# Reshaping a minibinder against a Bet_v_1 domain-containing protein

The starting design is a four-helix, 93-residue minibinder that lies across the strands of a Bet_v_1 domain-containing protein from rosids. Every structure and change in binding described here is computed, with none measured.

Target sequence: MAQSSLCGNLQVEIETKAPAGKLHEAFCKAYDIPKACPEKVKSVDLQEGEWGTVGSITTWTYLIEGKPEICKMMTEAVDYDNKSQTFKTIGGDILKYYKSFKYSMKVIPKDEGSLLHISLEYEKLNNEVPDPNSMLDLVTSSCKDVDTYLTRA

Starting binder: SLVDELVERLFEEFEPSVDSLFEAFEEIIEEGDFDDEDAEELFYEVFEAYASVRSARGLNDPDLTSEERQAVRREVIKEVLEELLELLEARRQ

Backbone model:
Amino acid sequence: MAQSSLCGNLQVEIETKAPAGKLHEAFCKAYDIPKACPEKVKSVDLQEGEWGTVGSITTWTYLIEGKPEICKMMTEAVDYDNKSQTFKTIGGDILKYYKSFKYSMKVIPKDEGSLLHISLEYEKLNNEVPDPNSMLDLVTSSCKDVDTYLTRA
Amino acid sequence: SLVDELVERLFEEFEPSVDSLFEAFEEIIEEGDFDDEDAEELFYEVFEAYASVRSARGLNDPDLTSEERQAVRREVIKEVLEELLELLEARRQ
Repeated sequence: MAQSSLCGNLQVEIETKAPAGKLHEAFCKAYDIPKACPEKVKSVDLQEGEWGTVGSITTWTYLIEGKPEICKMMTEAVDYDNKSQTFKTIGGDILKYYKSFKYSMKVIPKDEGSLLHISLEYEKLNNEVPDPNSMLDLVTSSCKDVDTYLTRA
Repeated sequence: SLVDELVERLFEEFEPSVDSLFEAFEEIIEEGDFDDEDAEELFYEVFEAYASVRSARGLNDPDLTSEERQAVRREVIKEVLEELLELLEARRQ
């Protein structure tokens, strides 16, 4: 069962104040993330395609535990009606340790605010690679910053 | 100039992006015989320079066309490479 131990996921649910559509759009079209989260996400650059569309490629620079890292993300899926999205990592530092890495989100509207469900799905290169808790922490913290940005601007 | 030659190499191999810039920079640092602490500091400084320059030049403006975005990106990379060369010259002392 060594192959099954290499595949994993981590999930988090975050209660947010922003309306679901704004929250979903901010992550899908990503260009304001560095403004919302300037201490963690330093740049998001559209390399290919259009913002927030399937097949688009963005390059992200960010600090994880104080260390600069880069990733290249392809938009694998987006559904604006159901407020979901998947980014597939196609390059960058995390692929030094993982064979595959995907970020999925779904925003569920609530009577007030939203519930943001985040999933990291991955396959490790070997069984010595730890689960990506530092990335989950970065994503969680960034989502909270974006929520604050959208509700205070 | 050396900066112009580096920019042309980056554009020939890949569409210019921050990952291509850092790959080129990593090679330069490895050839320059910097110790680990100096190399890490230089990476961080170039990382911050990229973030600052791209913001100042509006690279994330969603209203840019693809052609405009590529032109701005080339200018951002060129400016960051010029800053890198200044940082490297200052550290040769």

Binder helix 3 supplies the center of the interface: F47 rests against target K42, T61, P68 and E69, while E48 and R54 form salt bridges with target K42 and D45, respectively. Helix 2 covers target I70, helix 4 meets target L46, and a loop reaches target Y31. Each variant is compared with its parent sequence, the best design up to that point. Mutations always refer to the binder.

## 1. Y50W

Y50, on helix 3, lies against target S43 and D45 and hydrogen-bonds to the latter. With tryptophan here, the modelled interaction gets stronger, and the mutation is kept. W50 touches the same residues but bonds to S43, while binder R73 gains a salt bridge to target D45. The indole probably suits this polar patch by combining a broad face with a hydrogen-bond donor.

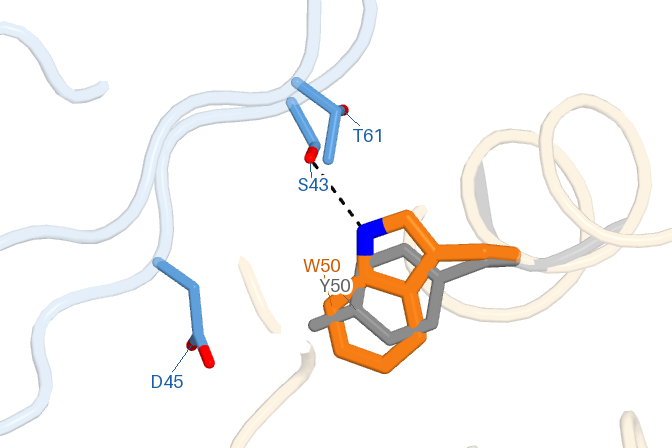
Y50W beside target S43, D45 and T61, with the old side chain gray, the new one orange and target residues blue. The close-ups each come from a single predicted structure, whose polar contacts are dashed; the text follows the consensus of the predictions, so the two can differ.

## 2. E15D

This mutation shortens a loop glutamate that only grazes target Q47. The predicted effect is strongly negative, so the parent sequence stands. The variant cannot be placed reliably on the target, and so marginal a contact does not explain why.

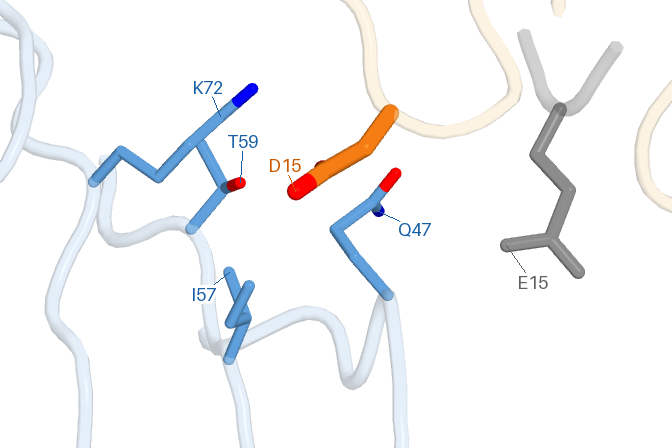
E15D overlaid on the parent pose, near target Q47, I57, T59 and K72.

## 3. F43R/F47M

Both phenylalanines are on helix 3: F43 touches target P68, and F47 now contacts target K42, T61, Y62 and P68 through I70. Replacing them strengthens the modelled interaction, and both mutations carry forward. M47 holds most of that patch, trading target I70 for L63, while R43 hardly reaches P68. Flexible methionine may fit the surface better, though its contribution is not isolated.

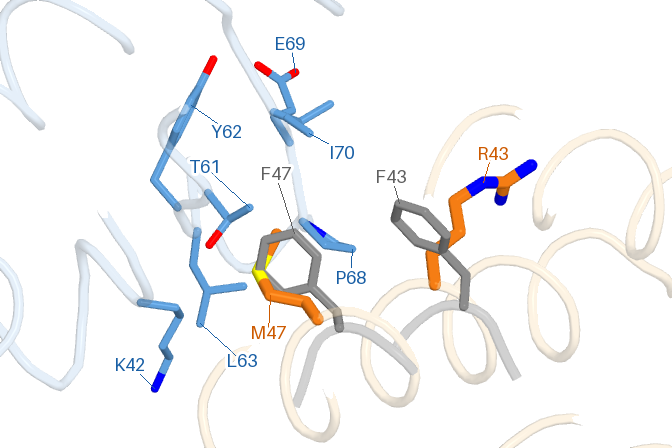
F43R/F47M with target K42, T61, Y62, L63, P68, E69 and I70.

## 4. D19Y/E40W

D19 on helix 2 forms a salt bridge with target K72, and E40 on helix 3 skims target K67 and P68. Predicted binding is essentially unchanged, and neither mutation is kept. Y19 spreads over target I70, K72, G91 and G92, bonding to the G92 backbone. W40 leans on target K67 and P68, and binder R43 pairs with target D93. Losing the K72 salt bridge and bringing binder E26 near the like-charged D93 may cancel these gains.

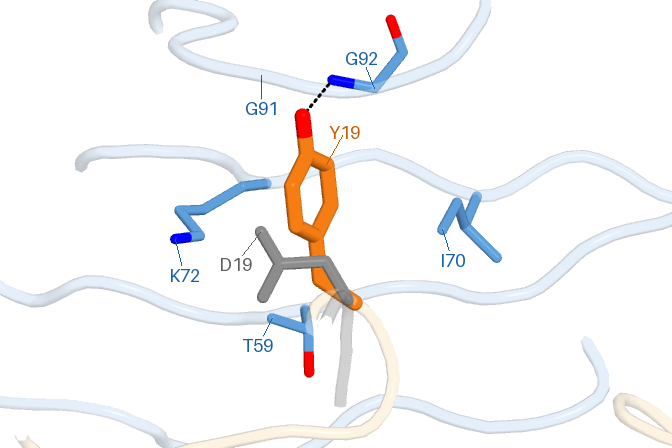
D19Y among target T59, I70, K72, G91 and G92.

## 5. P62L/R73Y

Loop residue P62 sits against target Y31, while R73 on helix 4 hydrogen-bonds to the backbone of target L46. The modelled interaction gets much weaker, and the pair is dropped. Y73 preserves the backbone bond, but L62 has no lasting contact. Losing proline's packing and rigidity is a plausible cause, although removing the arginine's charge could also matter.

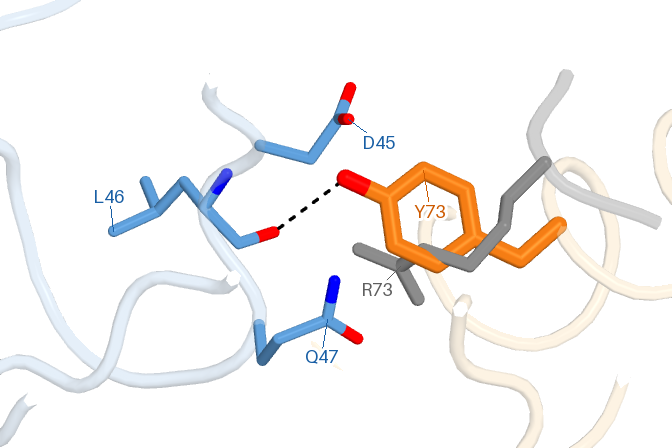
R73Y next to target D45, L46 and Q47.

## 6. Y44R/M47E

Here charges enter helix 3, where Y44 touches target L63 and M47 fills the central patch around target T61 and P68. The predicted effect is large and negative, leaving the parent sequence in place. No dependable bound arrangement emerges. Burying a glutamate where methionine packed is probably costly, but R44 may share responsibility.

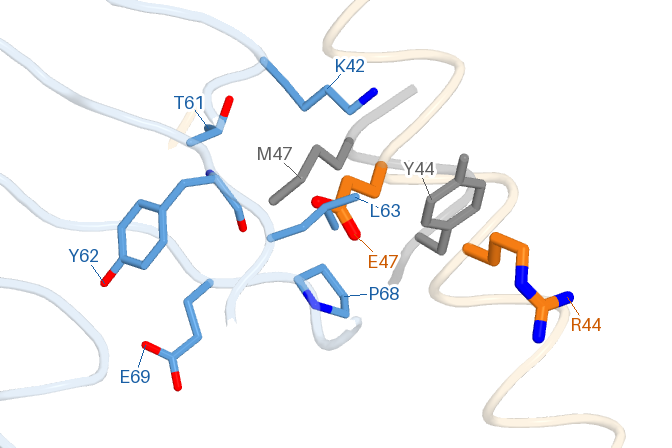
Y44R/M47E superimposed on the parent pose, with target K42, T61, Y62, L63, P68 and E69.

## 7. D4R/E26D

Neither D4 on helix 1 nor E26 on helix 2 touches the target consistently. The predicted effect is positive, and this becomes the parent sequence. R4 stays out of contact and D26 just reaches target K96, while binder R43 gains a salt bridge to target D93 and a bond to the target P68 backbone. The benefit may be indirect, although those R43 contacts also appeared in variant 4 without a net gain.

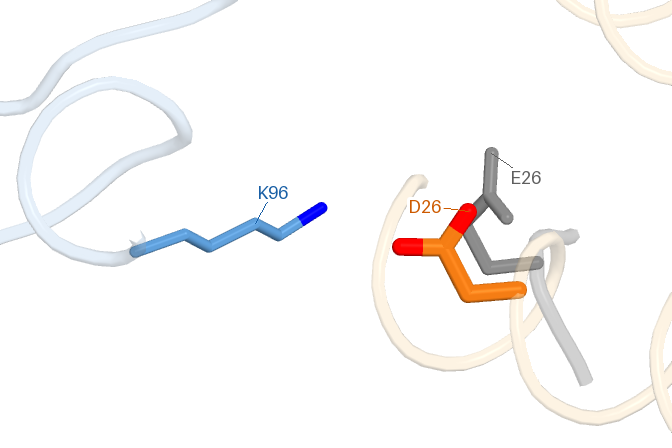
E26D and target K96.

## 8. D26N/E40R/R43I/P62A

In the parent sequence, D26 brushes target K96, E40 touches target P68, R43 engages target P68 and D93, and P62 meets target Y31. Changing all four weakens the modelled interaction sharply, and none is retained. With no trustworthy placement, the cause is uncertain. Isoleucine cannot reproduce the polar contacts of R43, and the loop again loses its proline.

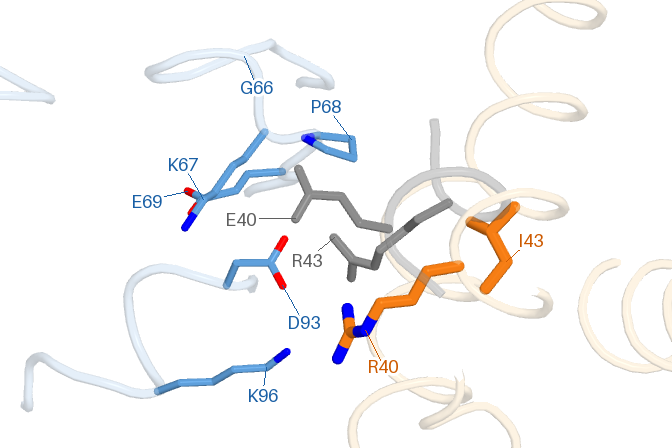
R43I and E40R laid onto the parent pose, near target G66 through E69, D93 and K96.

## 9. E15D/D19L/D35S/N60Q

E15 lies near the like-charged target E48, D19 pairs with target K72, and loop residues D35 and N60 make no persistent contact. Together the mutations give a stronger modelled interaction, and all are adopted. D15 hydrogen-bonds to target Q47, and L19 covers target I70, K72, G91 and G92. S35 remains free, and Q60 grazes target Y31.

Nonpolar packing and reduced repulsion could explain the gain. However, E15D alone was strongly unfavorable in variant 2, so its effect appears to depend on the surrounding sequence.

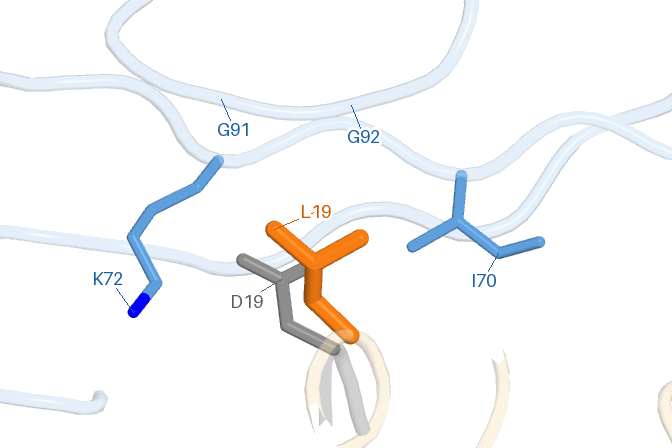
D19L against target I70, K72, G91 and G92.

## 10. F11M/Y44F

F11 on helix 1 has no stable target contact, and Y44 rests on target L63. The modelled interaction holds level, so the parent sequence stays. M11 is also out of contact, and F44 keeps the L63 packing, presumably through the ring it shares with tyrosine.

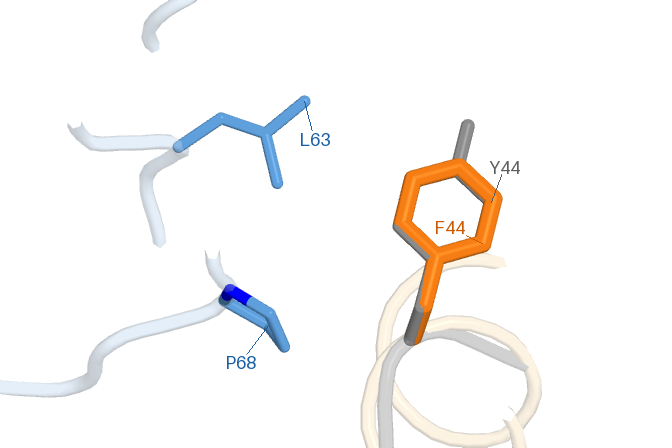
Y44F with target L63 and P68.

## 11. R9E/Y44F

The same mutation beside target L63 now accompanies a charge reversal at R9, a helix 1 residue outside the interface. The predicted effect is neutral, and the variant is set aside. F44 still meets L63, while E9 finds no partner on the target, which may be why its charge matters little.

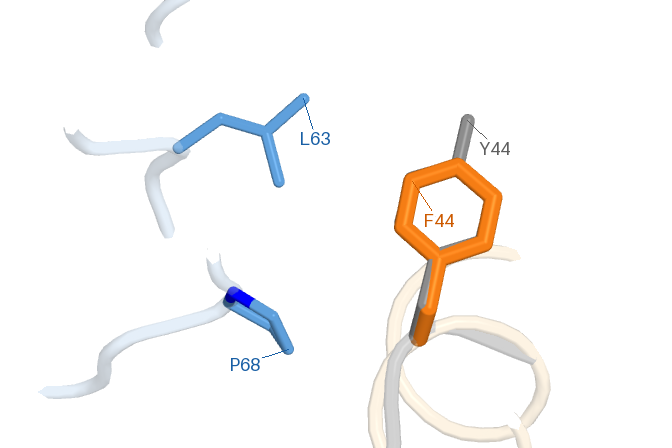
Target L63 and P68 around Y44F.

## 12. R69Y

R69, on helix 4, lies against target L46. Tyrosine makes the modelled interaction far weaker and is not kept. Y69 actually packs against target D45 and L46 and hydrogen-bonds to both, but binder D15, V18 and L19 lose contacts with target Q47, T61 and G92, respectively. The ring may shift the binder at the expense of those contacts, and losing a positive charge near D45 could add to the cost.

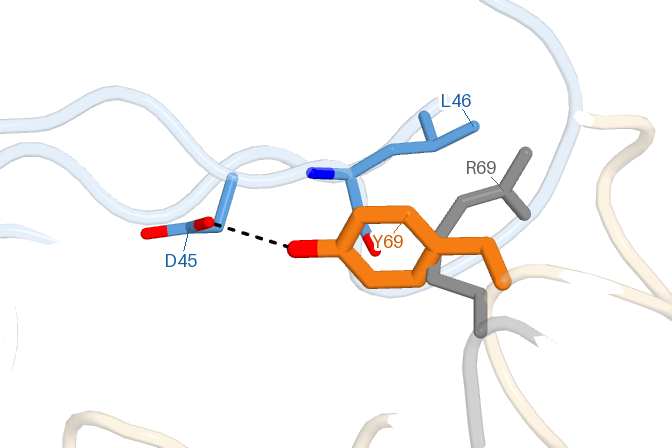
R69Y beside target D45 and L46.

## 13. Y44F/A90E

Y44, the neighbor of target L63, changes along with A90, which sits on helix 4 clear of the target. There is no appreciable change in predicted binding, and the parent sequence is retained. F44 maintains the packing and E90 makes no regular contact.

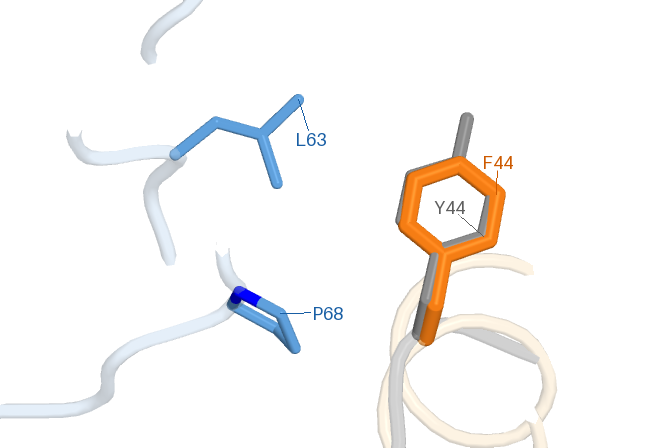
Y44F near target L63 and P68.

## 14. Y44F

On its own, this mutation simply removes the hydroxyl from the ring touching target L63. The modelled interaction is about the same, and tyrosine stays. F44 makes the same contact, supporting the inference that the hydroxyl contributes little.

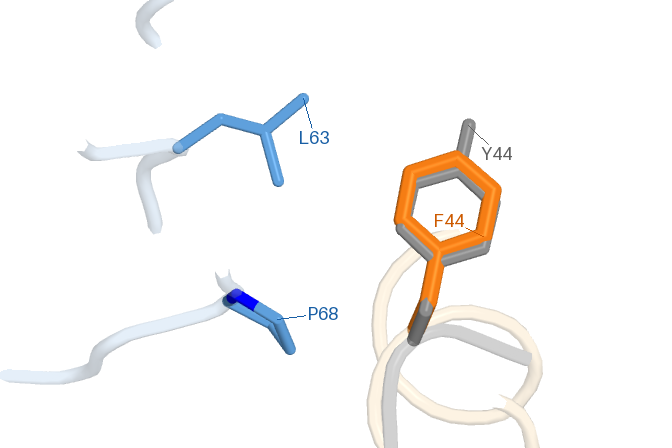
Y44F shown with target L63 and P68.

## 15. F22M/A51D/L59A/R69Y

F22 on helix 2 contacts target I70, A51 on helix 3 meets target K42, loop residue L59 touches target D45, and R69 rests on target L46. The predicted effect is negative, and the set is discarded. M22 keeps its contact, D51 and A59 make only glancing ones, and Y69 stays on L46 while bonding to target W51. Binder W50 and R73 lose hydrogen bonds to target S43 and Q47. Variant 12 makes R69Y a suspect, but the effects cannot be separated here.

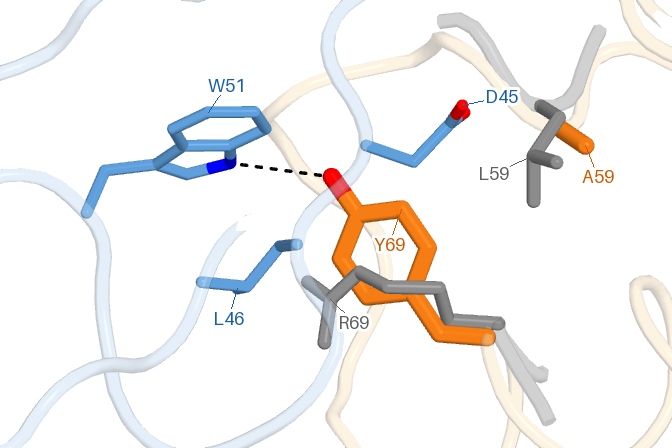
R69Y and L59A with target D45, L46 and W51.

## The resulting design

The best design is variant 9, carrying D4R/E15D/D19L/E26D/D35S/F43R/F47M/Y50W/N60Q. Its modelled interaction is far stronger than that of the starting design, and its interface is predicted with confidence.

Final binder: SLVRELVERLFEEFDPSVLSLFEAFDEIIEEGDFSDEDAEELRYEVMEAWASVRSARGLQDPDLTSEERQAVRREVIKEVLEELLELLEARRQ

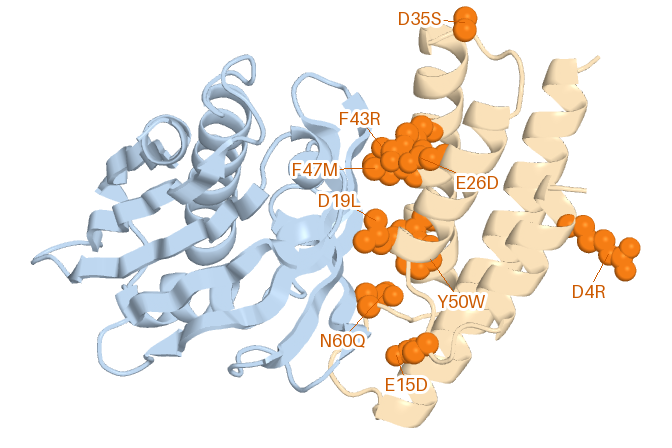
The final complex, with the target pale blue, the binder pale orange and side chains that differ from the start as orange spheres.

## What this target wants

The predictions favor a largely nonpolar center: flexible M47 on the patch around target T61 and P68, L19 and F22 over target I70, and either tyrosine or phenylalanine at binder position 44 against target L63. Beside it, W50 offers an aromatic hydrogen-bond donor to target S43 and D45, the only gain traced to a single mutation.

Around that center, they favor complementary polar groups. Binder R43, D26, E48 and R54 pair with target D93, K96, K42 and D45, respectively, while binder D15 and R73 hydrogen-bond to target Q47, although D15 is favored only alongside other mutations.

The models argue against tyrosine in place of binder R69, despite its added local contacts. With less certainty, because these changes came in groups, they also disfavor charging positions 44 and 47 together and giving up P62, R43 or R73.